A tryptophan flanked by an isoleucine and a histidine marks one strand of our target, an aegerolysin-type hemolysin from Aspergillaceae. The design set against it is a helical minibinder of 63 residues. Every structure and binding outcome here is computed, and none comes from an experiment.

Target: MKPTTICSFLLATGTALAMPAKRAEKPITISGLFASQIDQQGYITFKLNDPNYNDVTGANVIWHRPGSPLEGARTSDSAYYVQFPGGVNDISVFTLQLQRVNGTEKVSFTLNDNGSGHAPGTKWLCNTETGTQTVKKCHYDGDITL

Starting binder: QKYSKKQMKKYIDELEEQIKKRKVSKELLKAFDKLKSKFEKVKNDDDMYEVLDLYINVLYLLQ

Predicted starting complex, target first:
Amino acid sequence: MKPTTICSFLLATGTALAMPAKRAEKPITISGLFASQIDQQGYITFKLNDPNYNDVTGANVIWHRPGSPLEGARTSDSAYYVQFPGGVNDISVFTLQLQRVNGTEKVSFTLNDNGSGHAPGTKWLCNTETGTQTVKKCHYDGDITL
Amino acid sequence: QKYSKKQMKKYIDELEEQIKKRKVSKELLKAFDKLKSKFEKVKNDDDMYEVLDLYINVLYLLQ
């Protein structure tokens, strides 16, 4: 019997406990990516699907000052650190990094509205409303596949 | 612990100060009261995730 065998009764002969190694890489999908910023406060929300681990989760990240979202941000299932290399000074342009807590997988991507979202190919779409407070809201048009 | 209860309290207190300085809707006040009530009852990470959802809803209403 191999050490990686059999997760259930129906799998008693062939399907081992899958090793959690990052051996086969299926794309990670980020969906519903949205951010809002009001004065010095903001939030970023998204859903994450990692088929390599059958992991479907979400993230809520908040901050009160530009640059540094809440320390220790993770997806709701705690499987990924959610990190912001360079901080989030303006939600129009920033880098988001996902790192698996119990692994070495690390992916990052940069969101850029390309100066108000009208350059060809721009998918990070931002709208700013000026009034009593300046409110900026951005969303990604579609899913991000990593 | 992915979110410190101490840090979240600080953020909720700062949000409360912003609300007190402004003329805000009754809907926002209701949402903020709900946020405070849930935060007082936080016992675990699932509760904290709900607190984050409620906090974001208050920010969404703050226009």

Each round makes substitutions in the current lead, the best binder so far. At first that is the starting design, which has no reliably predicted position on the target.

Problem: Does L15F disrupt the binder's association with the target?

Solution: No, predicted association is about the same. A helix 1 leucine becomes a larger, aromatic residue, but neither version settles into a clear pose.

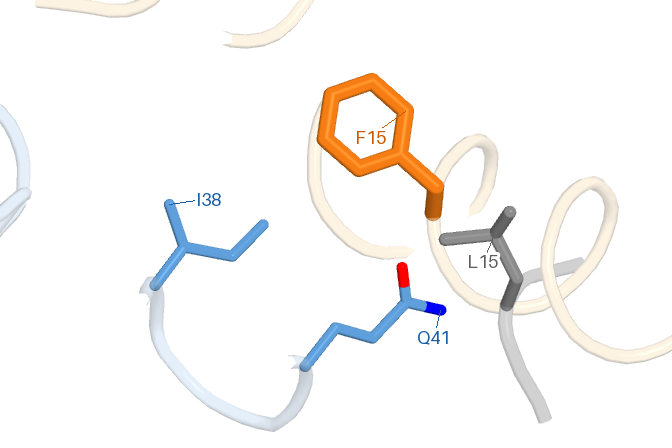
L15F, with the old side chain in gray, the new one in orange, and target Ile38 and Gln41 in blue. Dashes in these pictures mark polar contacts in a single prediction; some don't hold up in repeat predictions, and the text doesn't count them.

Problem: Is binding lower or higher after K2W/K10R/I56M?

Solution: Neither; it is predicted to be essentially the same. A loop lysine turns aromatic, helix 1 keeps its charge and helix 3 gains a flexible methionine, yet the binder's placement stays uncertain.

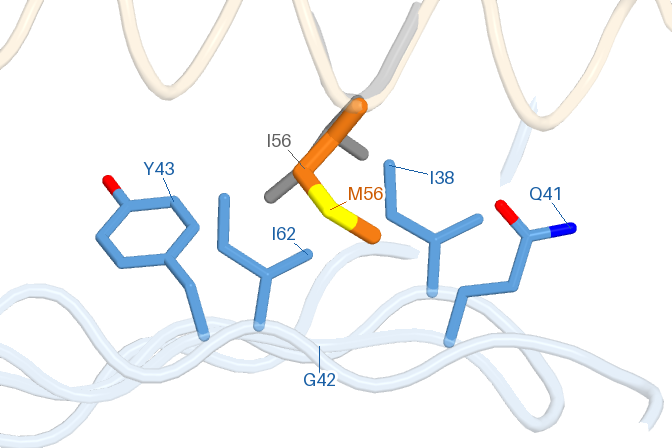
I56M, with the old binder overlaid on the new pose, and target Ile38, Gln41, Gly42, Tyr43 and Ile62.

Problem: Does Y11L cost us anything in binding?

Solution: Yes, some predicted binding is lost. Helix 1 may miss its aromatic ring, though there is no dependable pose to check this against.

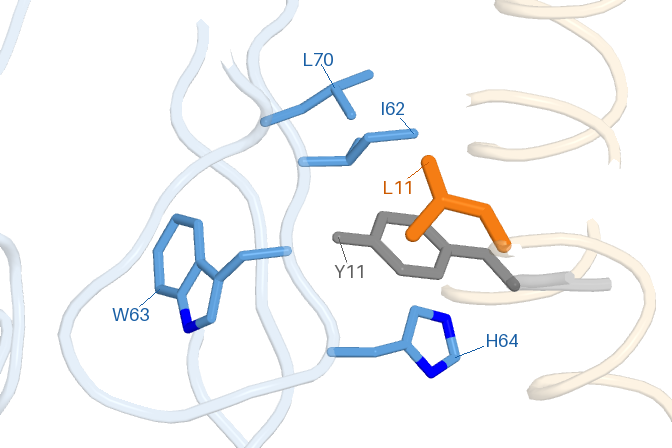
Y11L with target Ile62, Trp63, His64 and Leu70.

Problem: Does L15F/I56L/Q63N leave binding intact?

Solution: No, it impairs modelled binding. L15F is neutral alone, so suspicion falls on the reshaped side chain at binder position 56 or the shortened amide at the binder's tail.

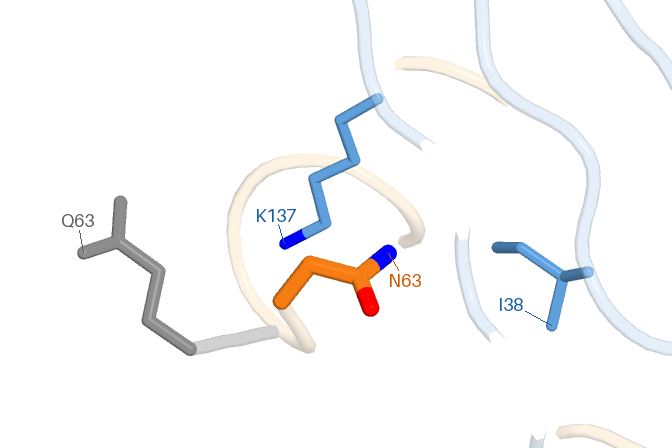
Q63N, with the old binder overlaid on the new pose, and target Ile38 and Lys137.

Problem: How does the I56L variant bind compared with the current lead?

Solution: It is predicted to bind more weakly. Leucine and isoleucine differ only in branching, which suggests that shape matters at this helix 3 position.

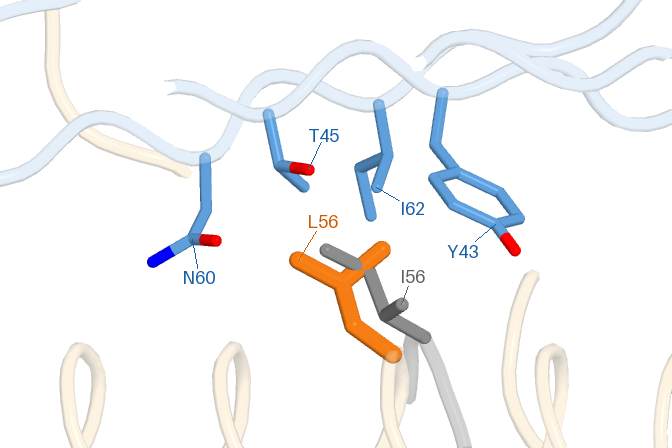
I56L with target Tyr43, Thr45, Asn60 and Ile62.

Problem: Is it true that K10S leaves binding unaffected?

Solution: Yes, the prediction is essentially unchanged. Helix 1 trades a long, positive side chain for a small polar one, and the pose remains unresolved.

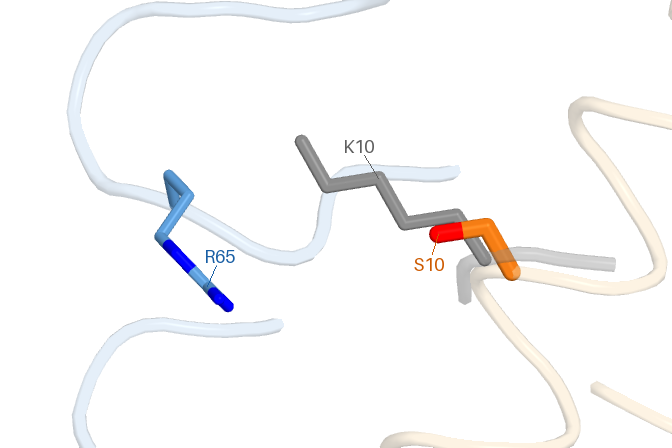
K10S with target Arg65.

Problem: Does L52R disrupt association with the target?

Solution: Yes, computed association weakens. Arginine puts a charge at a hydrophobic position in helix 3, a plausible penalty, but no trustworthy contacts confirm it.

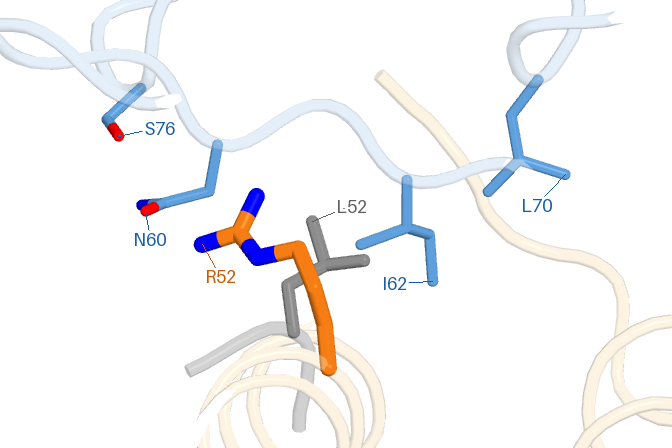
L52R with target Asn60, Ile62, Leu70 and Ser76.

Problem: Is binding lower or higher after Q7Y?

Solution: Neither; predicted binding stays level. Replacing an amide with an aromatic ring in helix 1 still gives the binder no definite seat.

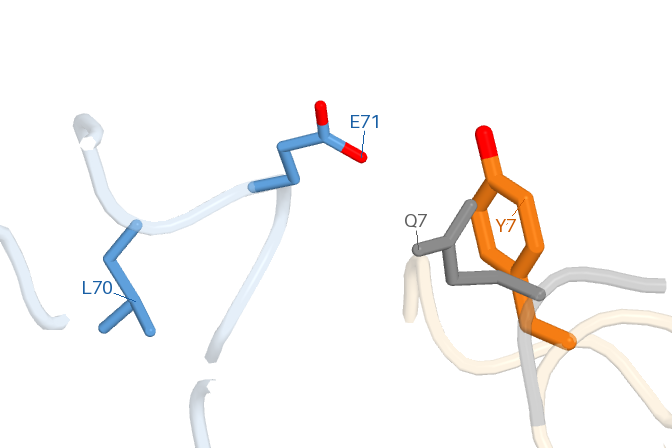
Q7Y with target Leu70 and Glu71.

Problem: Does I56K cost us any binding?

Solution: Yes, expected binding falls. Lysine gives up isoleucine's compact branching and adds a charge, and the uncertain poses cannot tell us which matters more.

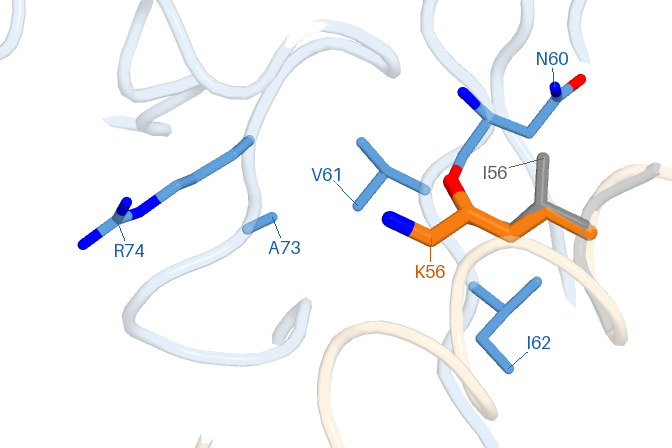
I56K, with the old binder overlaid on the new pose, and target Asn60, Val61, Ile62, Ala73 and Arg74.

Problem: Does I56M on its own leave binding intact?

Solution: No, it impairs predicted binding, although it is tolerated alongside K2W/K10R. Methionine is hydrophobic too, so this round again hints at a preference for isoleucine's shape. The starting design remains the current lead.

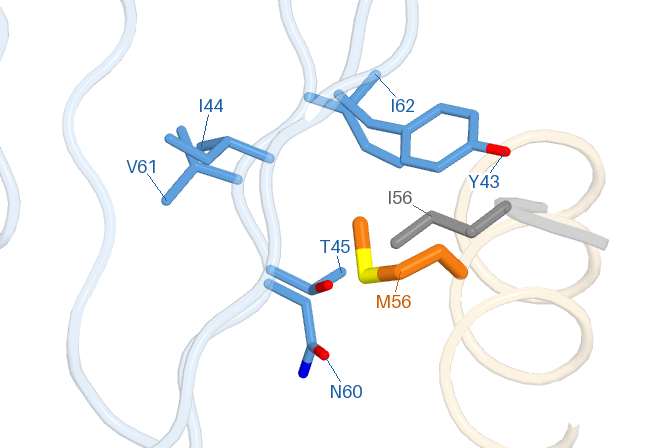
I56M with target Tyr43, Ile44, Thr45, Asn60, Val61 and Ile62.

Problem: How does the Y11F variant bind compared with the current lead?

Solution: It is predicted to bind more tightly, and a well-defined pose appears. Binder Phe11 rests against target Ile62, Trp63 and His64. Tyrosine's hydroxyl may be costly to bury here, while leucine's poor showing suggests that the ring is useful. Y11F is carried forward.

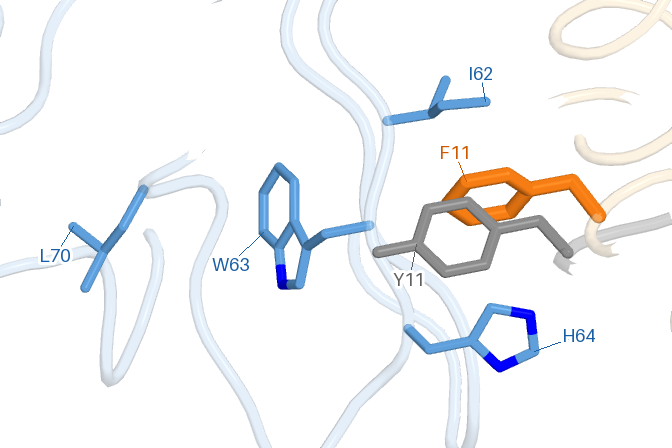
Y11F with target Ile62, Trp63, His64 and Leu70.

Problem: Is it true that D53T leaves binding unaffected?

Solution: No, predicted binding rises. Both side chains hydrogen-bond from helix 3 to target Asn60, so threonine's advantage may be making that bond without bringing a charge into the interface. Elsewhere, binder Gln1 gains a hydrogen bond to the backbone of target Arg74, and binder Gln18 meets target Gln40. D53T joins the current lead.

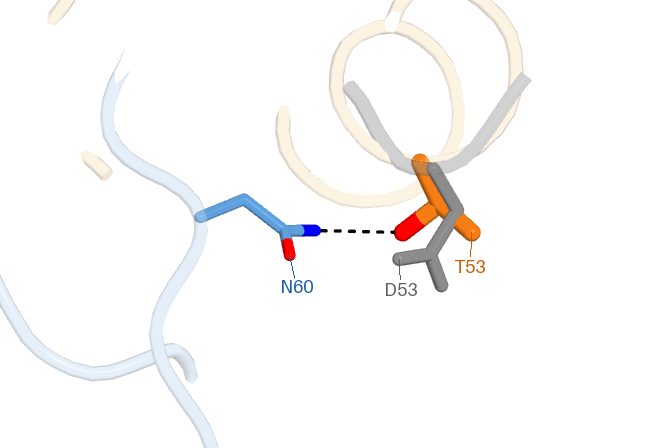
D53T with target Asn60.

Problem: Does Y49A disrupt association with the target?

Solution: Yes, modelled association suffers badly. Binder Tyr49, in helix 3, lies across target Gly58, Ala59, Asn60 and Ser76, mostly small residues that leave room for a flat ring. Alanine keeps no lasting contact there, and binder Tyr3 also loses touch with target Leu70.

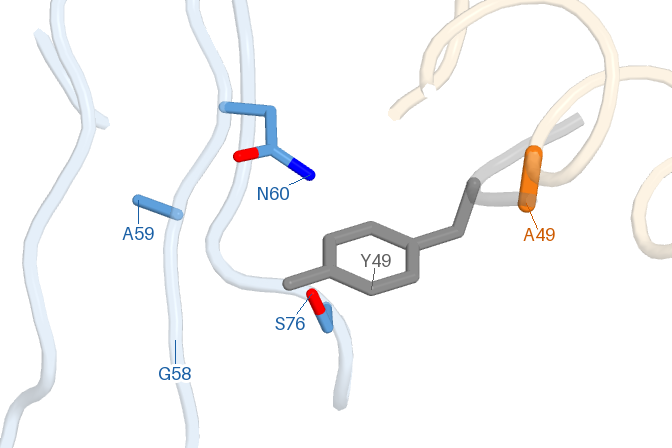
Y49A with target Gly58, Ala59, Asn60 and Ser76.

Problem: Is binding lower or higher after L52V/Y55L/I56Y?

Solution: Far lower in the prediction, and the pose becomes unreliable. All three original helix 3 residues press on target Ile62. Binder Leu52 and Ile56 also meet target Asn60, and Ile56 reaches target Tyr43. Shrinking two and enlarging the third probably spoils a close fit, though no single substitution can be blamed.

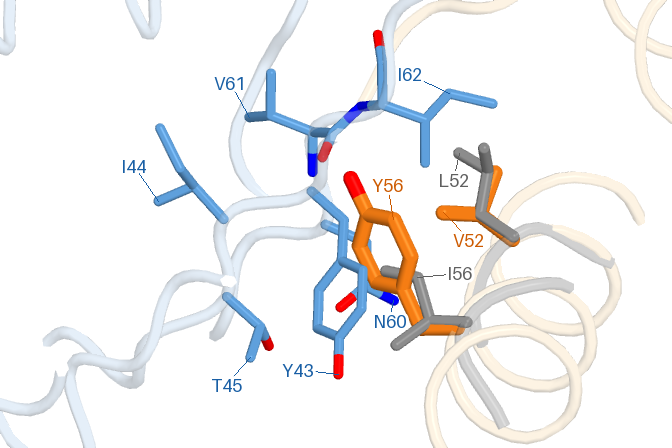
I56Y and L52V, overlaid on the earlier design's pose, with target Tyr43, Ile44, Thr45, Asn60, Val61 and Ile62.

Problem: Does Q1Y/E14T/Q63W cost us anything in binding?

Solution: Yes, the predicted loss is large. Binder Trp63 keeps glutamine's contacts with target Val135 and Lys137, but loses target Ile38 and the hydrogen bond to Ser36. Binder Tyr1 trades a bond to the backbone of target Arg74 for packing against Gly72 and Ala73, while binder Thr14 still bonds to target His64. Binder Lys2 and Tyr3 also part from target Arg74 and Leu70, respectively. Loosening at both ends of the chain may explain the result.

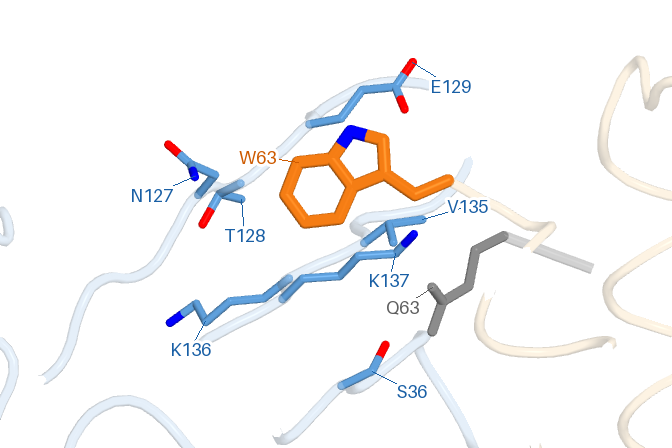
Q63W with target Ser36, Asn127, Thr128, Glu129, Val135, Lys136 and Lys137.

Problem: Does K2R/Y3F/L62E leave binding intact?

Solution: No, it severely impairs computed binding, and no clear pose survives. Binder Lys2 lies against the like-charged target Arg74, and arginine keeps that charge. Binder Tyr3 touches target Ile62 and Leu70 and hydrogen-bonds to the Ile62 backbone, presumably through the hydroxyl that phenylalanine lacks. Binder Leu62, which only grazes target Ile38 and Gln133, turns acidic. Any of the three could contribute.

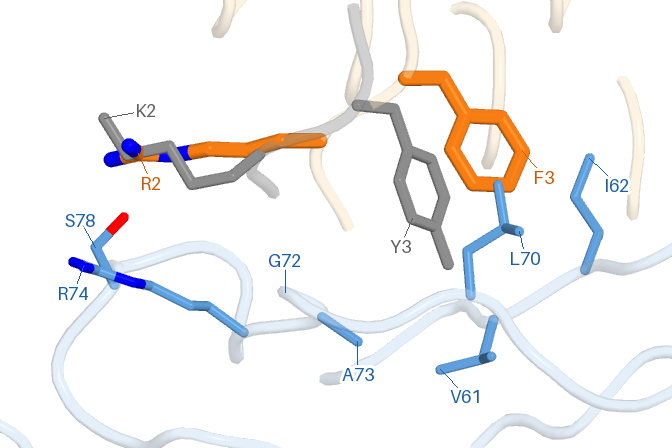
Y3F and K2R with target Val61, Ile62, Leu70, Gly72, Ala73, Arg74 and Ser78.

Problem: How does the Y3N variant bind compared with the current lead?

Solution: It is predicted to bind far more weakly and can no longer be placed with confidence. Asparagine is probably too short and polar to both reach the backbone of target Ile62 and cover Leu70. This points to binder Tyr3 as an anchor for the opening loop.

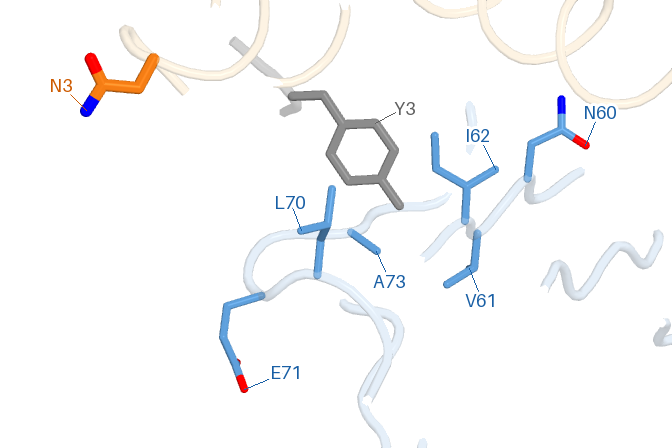
Y3N, overlaid on the earlier design's pose, with target Asn60, Val61, Ile62, Leu70, Glu71 and Ala73.

Problem: Is it true that E14R/R22Y/Y60K leaves binding unaffected?

Solution: No, predicted binding rises. In helix 1, the longer Arg14 keeps glutamate's packing and hydrogen bond with target His64, and adds bonds to target Gln40 and the Arg65 backbone. In helix 3, Lys60 lies against target Tyr43, which the old tyrosine only brushes. Binder loop position 22 gives up a faint contact with target Gln133. Meanwhile binder Leu62 settles onto target Ile38, and binder Gln1 loses its bond to target Arg74. The new hydrogen bonds and packing plausibly help, but the substitutions share the credit, and all three are kept.

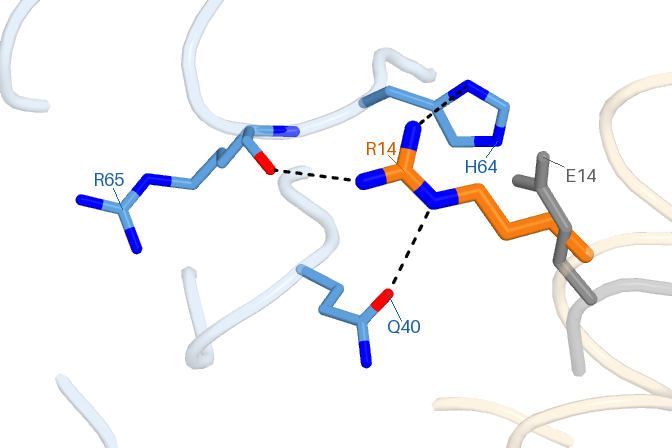
E14R with target Gln40, His64 and Arg65.

Problem: Does Q7E/D33E/L59M disrupt association with the target?

Solution: Yes, modelled association weakens. Binder Glu7 sits more firmly on target Leu70 than glutamine does, binder Met59 adds target Ile38 to leucine's contacts with Gln41 and Tyr43, and position 33 in helix 2 has no steady contact either way. Binder Gln63 gains target Lys137, but binder Gln18 and Leu62 lose their packing on target Gln40 and Ile38. Those losses, or a charge beside hydrophobic Leu70, may outweigh the gains; the contacts do not settle it.

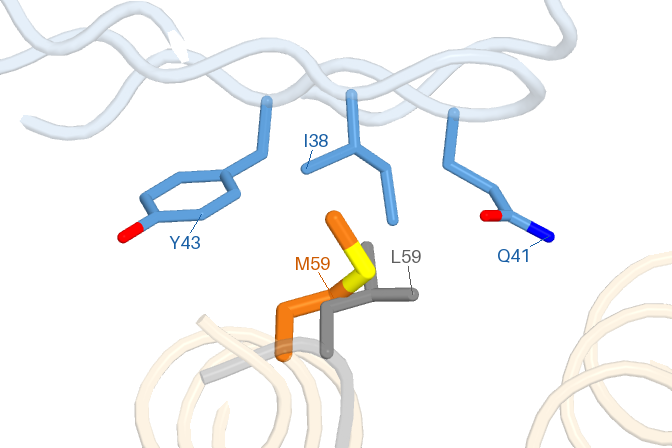
L59M with target Ile38, Gln41 and Tyr43.

The best design overall carries Y11F/E14R/R22Y/D53T/Y60K. It is predicted to bind far better than the starting design, with a confidently modelled interface.

Final binder: QKYSKKQMKKFIDRLEEQIKKYKVSKELLKAFDKLKSKFEKVKNDDDMYEVLTLYINVLKLLQ

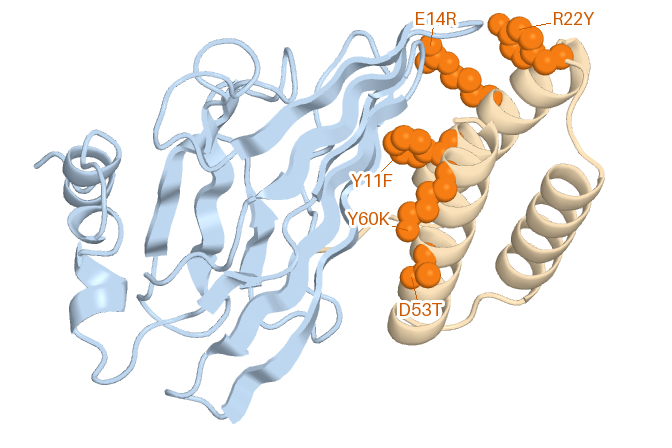
The final complex, with the target in pale blue, the binder in pale orange and the substituted side chains as orange spheres.

What does this target want? The predictions favor a hydrophobic collar around target Ile62, built from binder Tyr3, Met8, Phe11, Leu52, Tyr55 and Ile56. Within it, they prefer tyrosine at 3, a ring without a hydroxyl at 11, an uncharged side chain at 52 and isoleucine's branching at 56. Binder position 49 needs a broad side chain such as tyrosine to cover target Gly58 through Asn60.

Around that core, the favored design offers hydrogen-bonding partners: neutral Thr53 for target Asn60, long Arg14 for target Gln40, His64 and the Arg65 backbone, Gln18 for target Gln41, and Gln63 for target Ser36. Binder Leu59, Lys60 and Leu62 cover the patch around target Tyr43 and Ile38. Of these outer residues, only Thr53 is tested alone.

The predictions argue against shrinking the binder's aromatic anchors, putting charge at 52 or 56, or resizing several of the collar's helix 3 residues at once.